The target was small ribosomal subunit protein uS5 from Chloroflexota.

Target sequence: MVNFDKRNNNEGRQRRGRGNRRRQQMDEDEGPSLIERVVKIRRVSKVVKGGRNLSFNAMVVVGDGNGNVGADLGSASTVPDAIRKATVNAKKTMKHVVLNQDTLTHESVERFSGARVLLRPAAPGTGVIAGGGVRAVMEAVGVKDVLSKTFGSHNTINIVKCTLKAMYAMRDPKTEFNRRRQLSTNNNDSEATV

Starting antibody Fv, numbered sequentially along each chain: VH: EVQLVESGGGLVKPGGSLRLSCAASGYNITDYNIHWVRQAPGKGLEWIGYIIPSNGYTHYNEKFKTRFTISVDKAKNSAYLQMNSLRAEDTAVYYCTRLISLLGPPAYWGQGTLVTVSS VL: DIQMTQSPSSLSASVGDRVTITCRASEDLILRLAWYQQKPGKVPKLLIYDASSLHTGVPSRFSGTGSGTDYTLTISSLQPEDVATYFCQQGQGQSRTFGQGTKLEIK

A model of the two together, with the target as the first chain:
Amino acid sequence: MVNFDKRNNNEGRQRRGRGNRRRQQMDEDEGPSLIERVVKIRRVSKVVKGGRNLSFNAMVVVGDGNGNVGADLGSASTVPDAIRKATVNAKKTMKHVVLNQDTLTHESVERFSGARVLLRPAAPGTGVIAGGGVRAVMEAVGVKDVLSKTFGSHNTINIVKCTLKAMYAMRDPKTEFNRRRQLSTNNNDSEATV
Amino acid sequence: EVQLVESGGGLVKPGGSLRLSCAASGYNITDYNIHWVRQAPGKGLEWIGYIIPSNGYTHYNEKFKTRFTISVDKAKNSAYLQMNSLRAEDTAVYYCTRLISLLGPPAYWGQGTLVTVSS
Amino acid sequence: DIQMTQSPSSLSASVGDRVTITCRASEDLILRLAWYQQKPGKVPKLLIYDASSLHTGVPSRFSGTGSGTDYTLTISSLQPEDVATYFCQQGQGQSRTFGQGTKLEIK
Repeated sequence: MVNFDKRNNNEGRQRRGRGNRRRQQMDEDEGPSLIERVVKIRRVSKVVKGGRNLSFNAMVVVGDGNGNVGADLGSASTVPDAIRKATVNAKKTMKHVVLNQDTLTHESVERFSGARVLLRPAAPGTGVIAGGGVRAVMEAVGVKDVLSKTFGSHNTINIVKCTLKAMYAMRDPKTEFNRRRQLSTNNNDSEATV
Repeated sequence: EVQLVESGGGLVKPGGSLRLSCAASGYNITDYNIHWVRQAPGKGLEWIGYIIPSNGYTHYNEKFKTRFTISVDKAKNSAYLQMNSLRAEDTAVYYCTRLISLLGPPAYWGQGTLVTVSS
Repeated sequence: DIQMTQSPSSLSASVGDRVTITCRASEDLILRLAWYQQKPGKVPKLLIYDASSLHTGVPSRFSGTGSGTDYTLTISSLQPEDVATYFCQQGQGQSRTFGQGTKLEIK
């Protein structure tokens, strides 16, 4: 609905969109569209002196389907506003992950706040074998084939953060070769990667 | 004013192909995902898939992904639905839609274009 | 693959009646549910998004509630112009699955 009656052209007075961010939220809707998925919405009761004691937290995962992915939280007095804020925040966190076509380059295991996530490459056609939080990250980053397991924490927000940590720890074969150096067994194979 | 206009519908024989167009105006098509939805006569709404116009990423309902292809031409501010190996059950009104926001539901709908698949 | 089931399939009510239509999903939608109105011969029109947020220009007699897998559209006082088929639509993932529709008629 923000897109129906937009009068963005208040240009003589406010060039930085300062006048627009409260009413129109056009900055969140401008620019390239992305894959976006809400993975958790929580109702939060905040003890304050009267007035509004209800707010919402939303966790949003964003990605371009081509290796760029991020996630973050947003808080607001309404669900749509919390989601919008989380989306803006998540876009700022996006980082590139090197993939092997539709799957991961190698196995990755990480921990975050009690959550532990194992990710393994999978053959074409396997699909995304994952629970909700892991699945959201895989879809946003563009992984179509992956095996995963989660351990420990049941917290979806921690699982998403853990999954991102595992994805961001991934290395391409070229980077891995440069890091190891001096591996005599790799000399004949080093030029085949890339 | 945001407008979507579908065209390219018509009569086609089983096994045939047809390409539908969705002309967008009032905004830059690269700013929002475009979804295709169809409705068989007297039936409900069936989602086909979507495209991210800025980078060409597509995602399809499994039912259609081998026969239908969504594409975009940024210069023409238009999206397309290529339908191959058409069957009688593909007879429907086809809509292109744009979401209300990045995560929102379809809010801008074209008028639809009728595709009839008949001998 | 999220399945959406609407209830009832059809409904007759009098002007002024309170009308409720329900939608059940096979999975938790995390409030990512929309309601559409489609009048005969017309394109679908968005009424409610994110379970309870009223779209611009939609009369206040329409409201949405629910969470998890169960959602409800309510028309507080049915008007003659509300004759239509109503669809729920889930947006939890990349897909957009619609319910089968509920046809609303005036007695």

Every structure and binding outcome here came from computation, and nothing was measured.

The first design carried light p.Gln92Trp, and predicted affinity decreased sharply. In CDR-L3, glutamine had only grazed target Arg37 and Val38; with tryptophan, the antibody could not be placed reliably. The indole may have been too bulky beside this target strand.

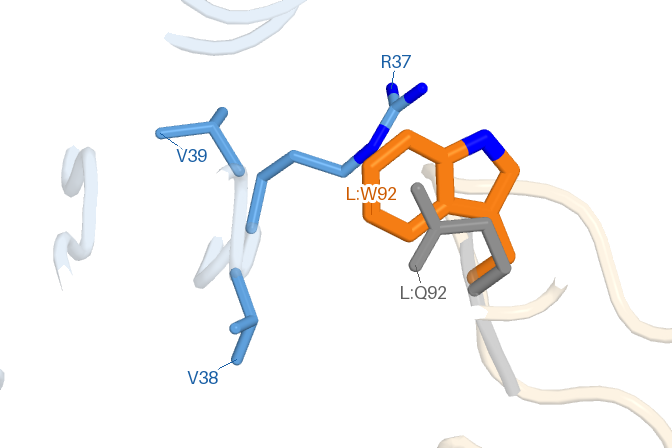
Light p.Gln92Trp beside target Arg37, Val38 and Val39, with the old side chain gray, the new one orange and target residues blue. Here and below, any dashes link polar atoms that lie close in one sampled model; a bond that most other predictions lack is treated as absent in the text.

Heavy p.Tyr32Gly, in CDR-H1, gave a large predicted loss. The tyrosine had made only marginal contact with target Ser33, yet no dependable complex emerged without it. Its ring may have supported the loop, which glycine would leave more flexible.

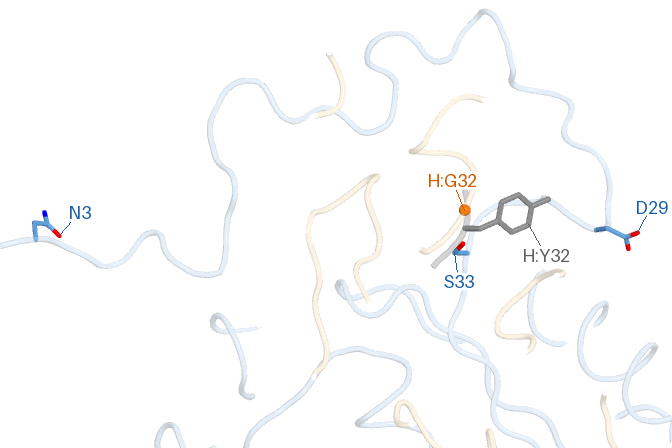
Heavy p.Tyr32Gly with target Asp29 and Ser33.

Light p.Ser53Tyr was expected to enhance affinity greatly. The small CDR-L2 serine had scarcely reached target Pro80. Tyrosine, in a shifted pose, lay against target Thr78, Val79 and Pro80 and hydrogen-bonded to the Val79 backbone. A ring tipped with a hydroxyl probably suited the start of this helix, where nonpolar surface adjoined an available backbone group. This design became the parent.

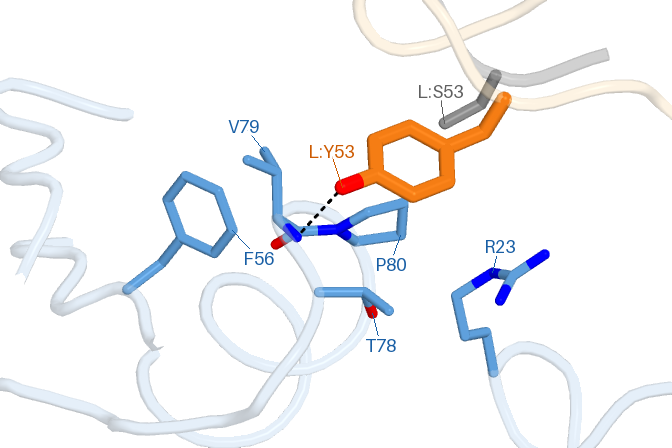
Light p.Ser53Tyr with target Thr78, Val79 and Pro80.

With heavy p.Ile52Met/heavy p.Leu103Lys/light p.Tyr53Ser, predicted affinity decreased steeply. In the parent, heavy Ile52 had rested on target Ser33, Leu34 and Ile35, and heavy Leu103 on target Glu36, Ile83 and Thr87. The variant had no trustworthy pose. Losing the tyrosine contacts and placing a charge in a partly nonpolar site were both plausible causes, but the mutations could not be judged separately.

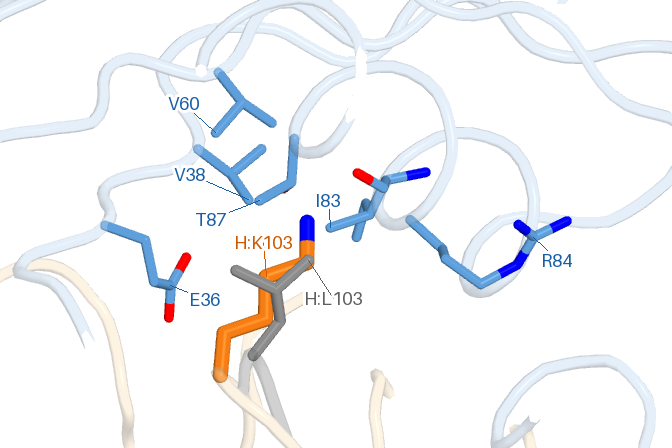
Heavy p.Leu103Lys, overlaid on the parent's pose, with target Glu36, Ile83 and Thr87.

Light p.Ile30Leu left predicted affinity about the same. The CDR-L1 isoleucine had covered target Val39, Lys40 and Ile41, whereas leucine kept only Val39. The pose moved, and heavy Leu102 lost contact with target Asp29. These losses did not explain the neutral result, and the parent kept its isoleucine.

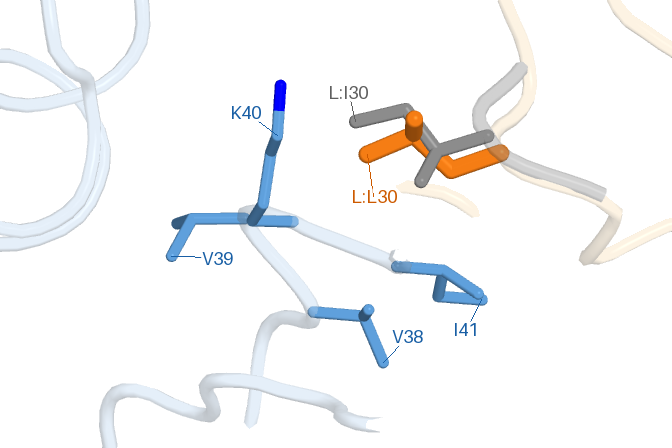
Light p.Ile30Leu with target Val39, Lys40 and Ile41.

A large predicted loss followed heavy p.Ile52Phe/heavy p.Leu103Ile. The original residues had fitted against target Ser33 to Glu36, Ile83 and Thr87, while their replacements yielded no reliable complex. Both sites stayed hydrophobic, suggesting that shape mattered at one or both: phenylalanine adds bulk, and isoleucine branches closer to the backbone than leucine.

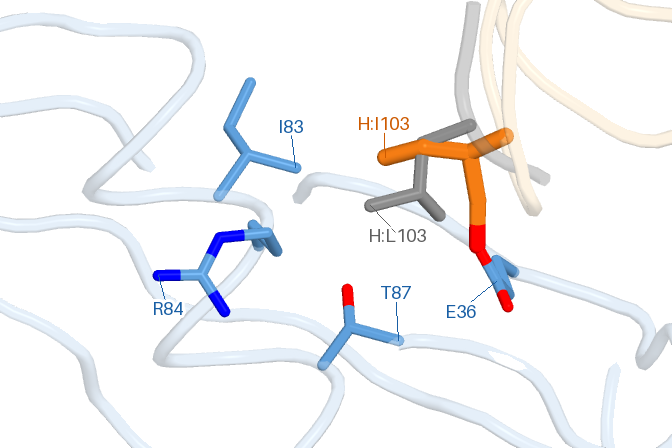
Heavy p.Leu103Ile with target Glu36, Ile83, Arg84 and Thr87.

Heavy p.Asp31Lys produced a predicted gain. The CDR-H1 aspartate had skimmed target Gly31, Pro32 and Ser33; lysine hydrogen-bonded to the backbone of target Asp29 as the pose adjusted. Reversing the charge likely helped near the target's acidic run of Glu28, Asp29 and Glu30. The lysine was carried forward.

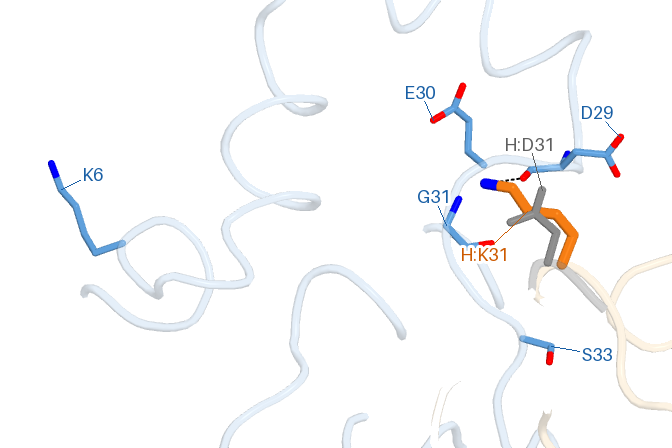
Heavy p.Asp31Lys with target Asp29, Glu30, Gly31 and Ser33.

Predicted affinity was essentially unchanged by heavy p.Asn28Thr. Neither residue touched the target consistently, which fitted the indifference of this CDR-H1 site to a small polar swap. The backbone of heavy Asn33 gained a hydrogen bond to target Ser33 without evident benefit, and the parent stayed.

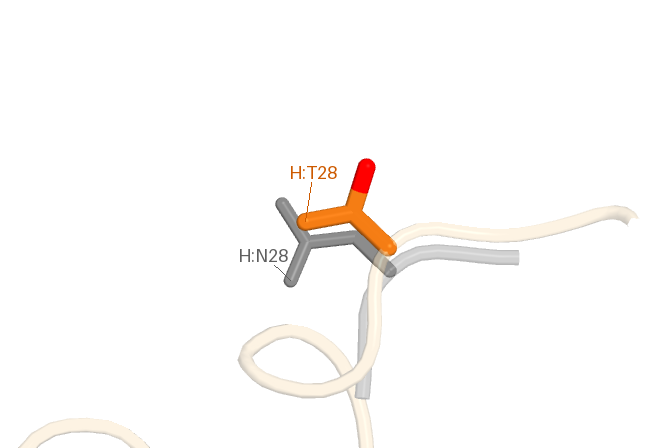
Heavy p.Asn28Thr, with no target residue near enough to draw.

The design heavy p.Lys31Asp/light p.Tyr53Ser/light p.Gln94Leu was expected to reduce affinity. Heavy Asp31 bonded through its backbone to target Ser33, in place of lysine's bond to Asp29, and light Ser53 again hardly reached target Pro80. In the altered pose, light Leu94 met target Glu139, whereas glutamine had met Ile35. Undoing both earlier gains probably outweighed new contacts, including a salt bridge from light Arg32 to target Glu36. The leucine's own effect remained unknown.

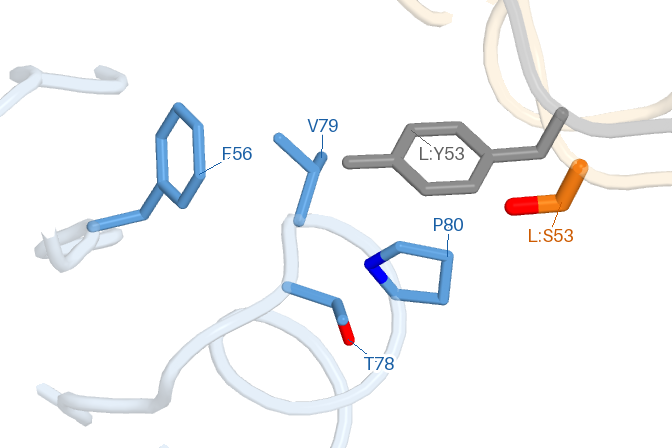
Light p.Tyr53Ser with target Thr78, Val79 and Pro80.

Light p.Tyr53Trp/light p.Gln92Arg brought a large predicted loss. Tryptophan still covered target Thr78, Val79 and Pro80 but lacked tyrosine's hydrogen bond. Arginine, like glutamine, only brushed target Arg37 and Val38. The pose shifted, and heavy Leu103 lost contact with target Val60. The missing hydroxyl may have mattered, as may a positive charge beside target Arg37.

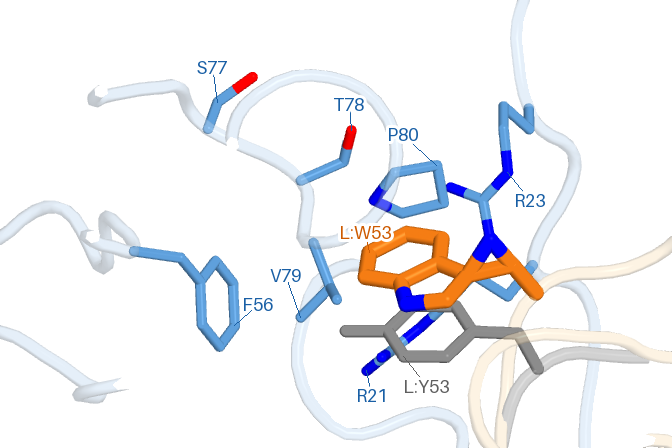
Light p.Tyr53Trp with target Thr78, Val79 and Pro80.

For heavy p.Asn33Phe/heavy p.Tyr57Gln, predicted affinity decreased greatly. Asparagine had hydrogen-bonded to target Ser33 and the Leu34 backbone, while the CDR-H2 tyrosine had leaned on target Ile35 and Gly65. No credible pose remained. Phenylalanine's side chain cannot supply those bonds, making it a likely contributor, although it was not tested alone.

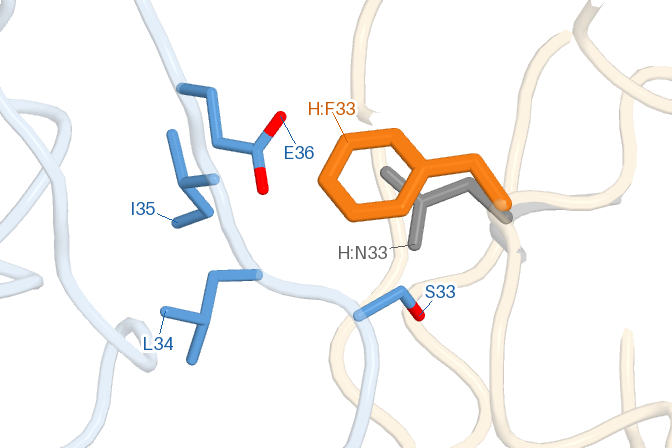
Heavy p.Asn33Phe, overlaid on the parent's pose, with target Ser33, Leu34, Ile35 and Glu36.

Heavy p.Gly104Arg/light p.Gly93Ala was expected to enhance affinity. Local contacts offered little explanation: heavy position 104, in CDR-H3, had no stable target partner before or after, and light position 93 still only grazed target Arg37. Nearby, however, light Gln92 gained hydrogen bonds to target Arg37 and the Val38 backbone, while heavy Leu103 left target Val60. Replacing glycines may have steadied one or both loops. Both mutations entered the parent.

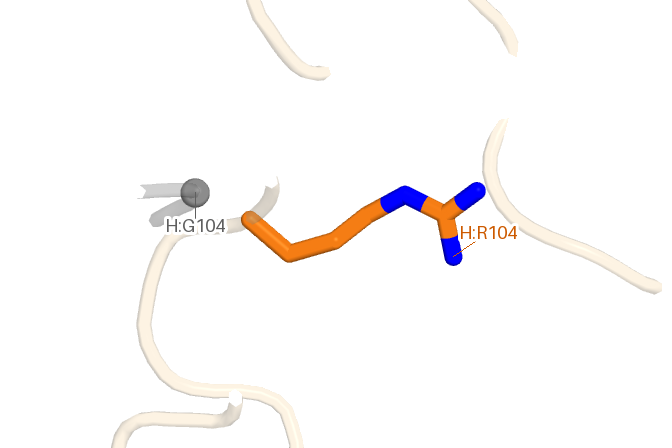
Heavy p.Gly104Arg, with no target residue close enough to show.

Predicted affinity decreased with light p.Leu31Trp. This CDR-L1 leucine had bridged target Ile41 on a strand and Val79 on a helix; tryptophan retained only Ile41. Heavy Ile52 also lost target Ile35, though heavy Asn33 settled against target Ser33. The smaller aliphatic side chain apparently fitted better between strand and helix.

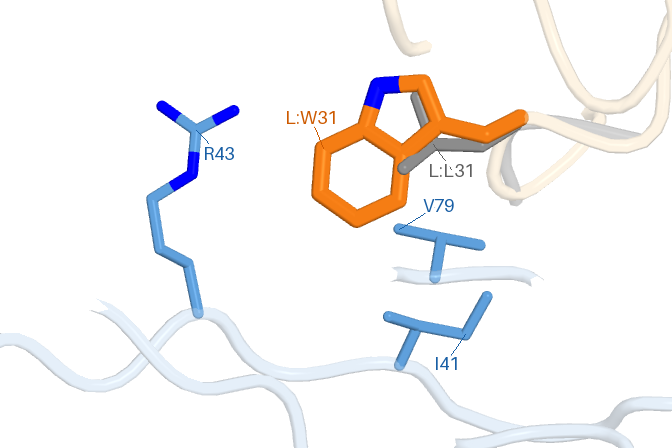
Light p.Leu31Trp with target Ile41, Arg43 and Val79.

Heavy p.Lys31Asn/light p.Ala93Trp was expected to reduce affinity severely. Lysine had lain against target Asp29, whereas asparagine bonded through its backbone to target Ser33. Tryptophan reached much further than alanine, meeting target Arg37, Arg135 and Glu139, but the pose moved and light Gln92 lost its bond to target Val38. The added surface seemingly failed to repay that disturbance, the lost charge, or both.

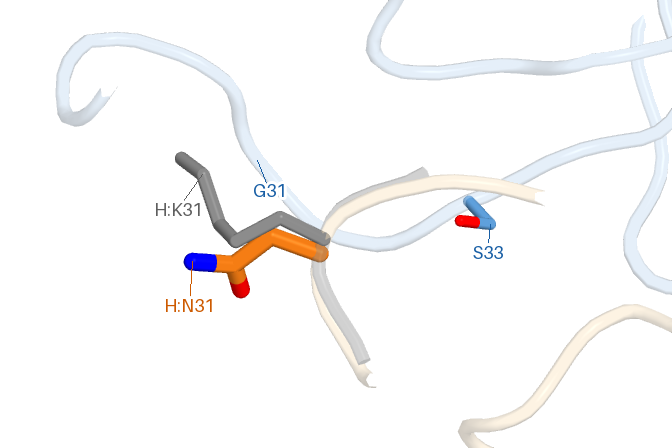
Heavy p.Lys31Asn, with the parent overlaid on the new pose, near target Gly31 and Ser33.

With heavy p.Tyr57Ile/heavy p.Pro105Ala/heavy p.Pro106Glu, predicted affinity increased. Isoleucine merely brushed target Asp64 and Gly65, giving up tyrosine's firmer contact with Ile35 and Gly65, and heavy positions 105 and 106 still had no consistent target contact. As the pose shifted, heavy Ile52 lost target Leu34, but heavy Arg104 formed a salt bridge with target Asp29. Removing the prolines may have let CDR-H3 present that arginine, although no single mutation could be credited. All three were kept.

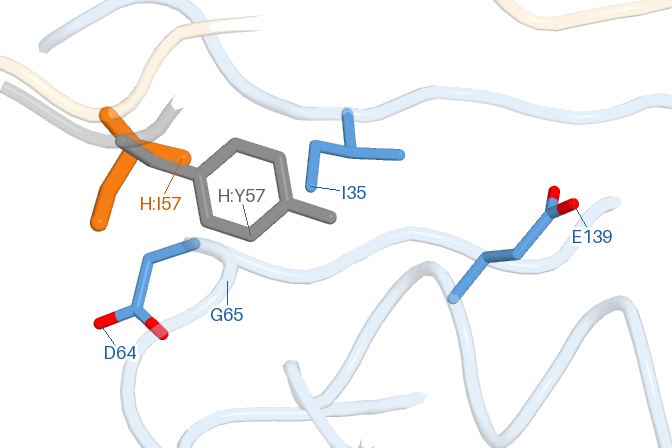
Heavy p.Tyr57Ile with target Ile35, Asp64 and Gly65.

Heavy p.Thr30Asp/heavy p.Lys31Asp/heavy p.Glu106Phe led to a large predicted loss. Threonine's backbone hydrogen bond with target Ser33 gave way to a faint contact with Pro32. Lysine had loosely approached target Asp29 and Glu30, which aspartate no longer reached, and heavy position 106 remained without a steady partner. In the rearranged complex, heavy Tyr32 and Leu102 lost hydrogen bonds to target Asp29 and Glu36, respectively, despite new packing elsewhere. Repulsion between the added aspartates and the acidic target segment was a plausible cause.

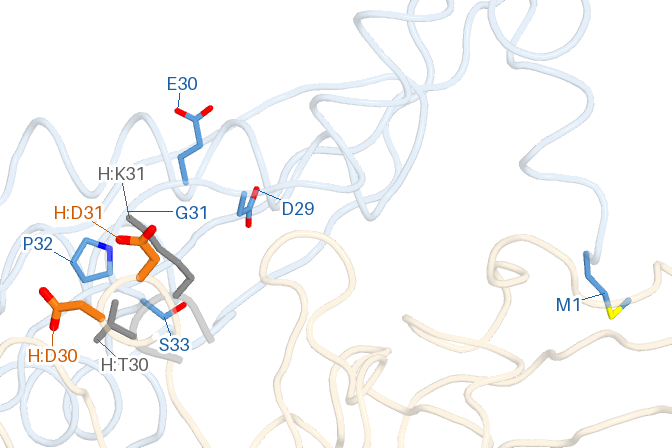
Heavy p.Thr30Asp/heavy p.Lys31Asp with target Asp29 through Ser33.

The best design overall was therefore the parent combining heavy p.Asp31Lys/p.Tyr57Ile/p.Gly104Arg/p.Pro105Ala/p.Pro106Glu with light p.Ser53Tyr/p.Gly93Ala. It showed a large predicted gain over the start and a confidently modelled interface.

Final sequence: VH: EVQLVESGGGLVKPGGSLRLSCAASGYNITKYNIHWVRQAPGKGLEWIGYIIPSNGITHYNEKFKTRFTISVDKAKNSAYLQMNSLRAEDTAVYYCTRLISLLRAEAYWGQGTLVTVSS VL: DIQMTQSPSSLSASVGDRVTITCRASEDLILRLAWYQQKPGKVPKLLIYDASYLHTGVPSRFSGTGSGTDYTLTISSLQPEDVATYFCQQGQAQSRTFGQGTKLEIK

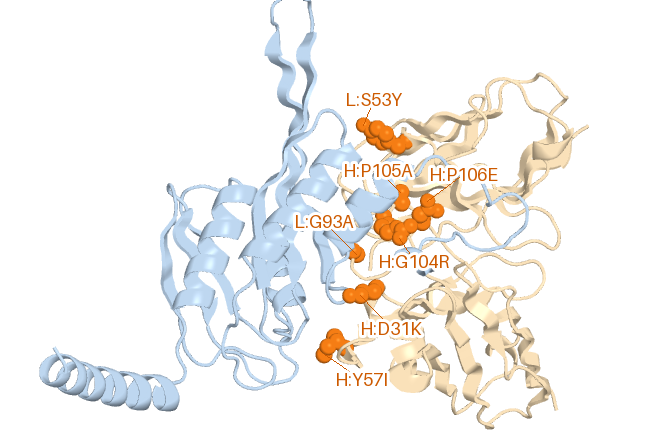
The whole final complex, with the target pale blue, the binder pale orange and side chains that differ from the start as orange spheres.

On the light chain, the predictions favored tyrosine at 53, covering target Thr78 to Pro80 while bonding to the backbone. They favored aliphatic residues at light 30 and 31 against target Val39 to Ile41 and Val79, and glutamine at light 92 beside target Arg37 and Val38. On the heavy chain, Asn33 supplied hydrogen bonds to target Ser33 and Leu34, Ile52 covered target Ile35, and Leu102 and Leu103 occupied the surface around target Val60, Ile83 and Thr87. Near the target's acidic segment around Asp29, the predictions favored positive charge, most clearly heavy Lys31 and probably also heavy Arg104.

They disfavored tryptophan at light 31 or 92 and glycine at heavy 32. Combined mutations also argued, less conclusively, against acidic residues at heavy 30 and 31, bulk at light 93, and replacing heavy Asn33, Ile52 or Leu103.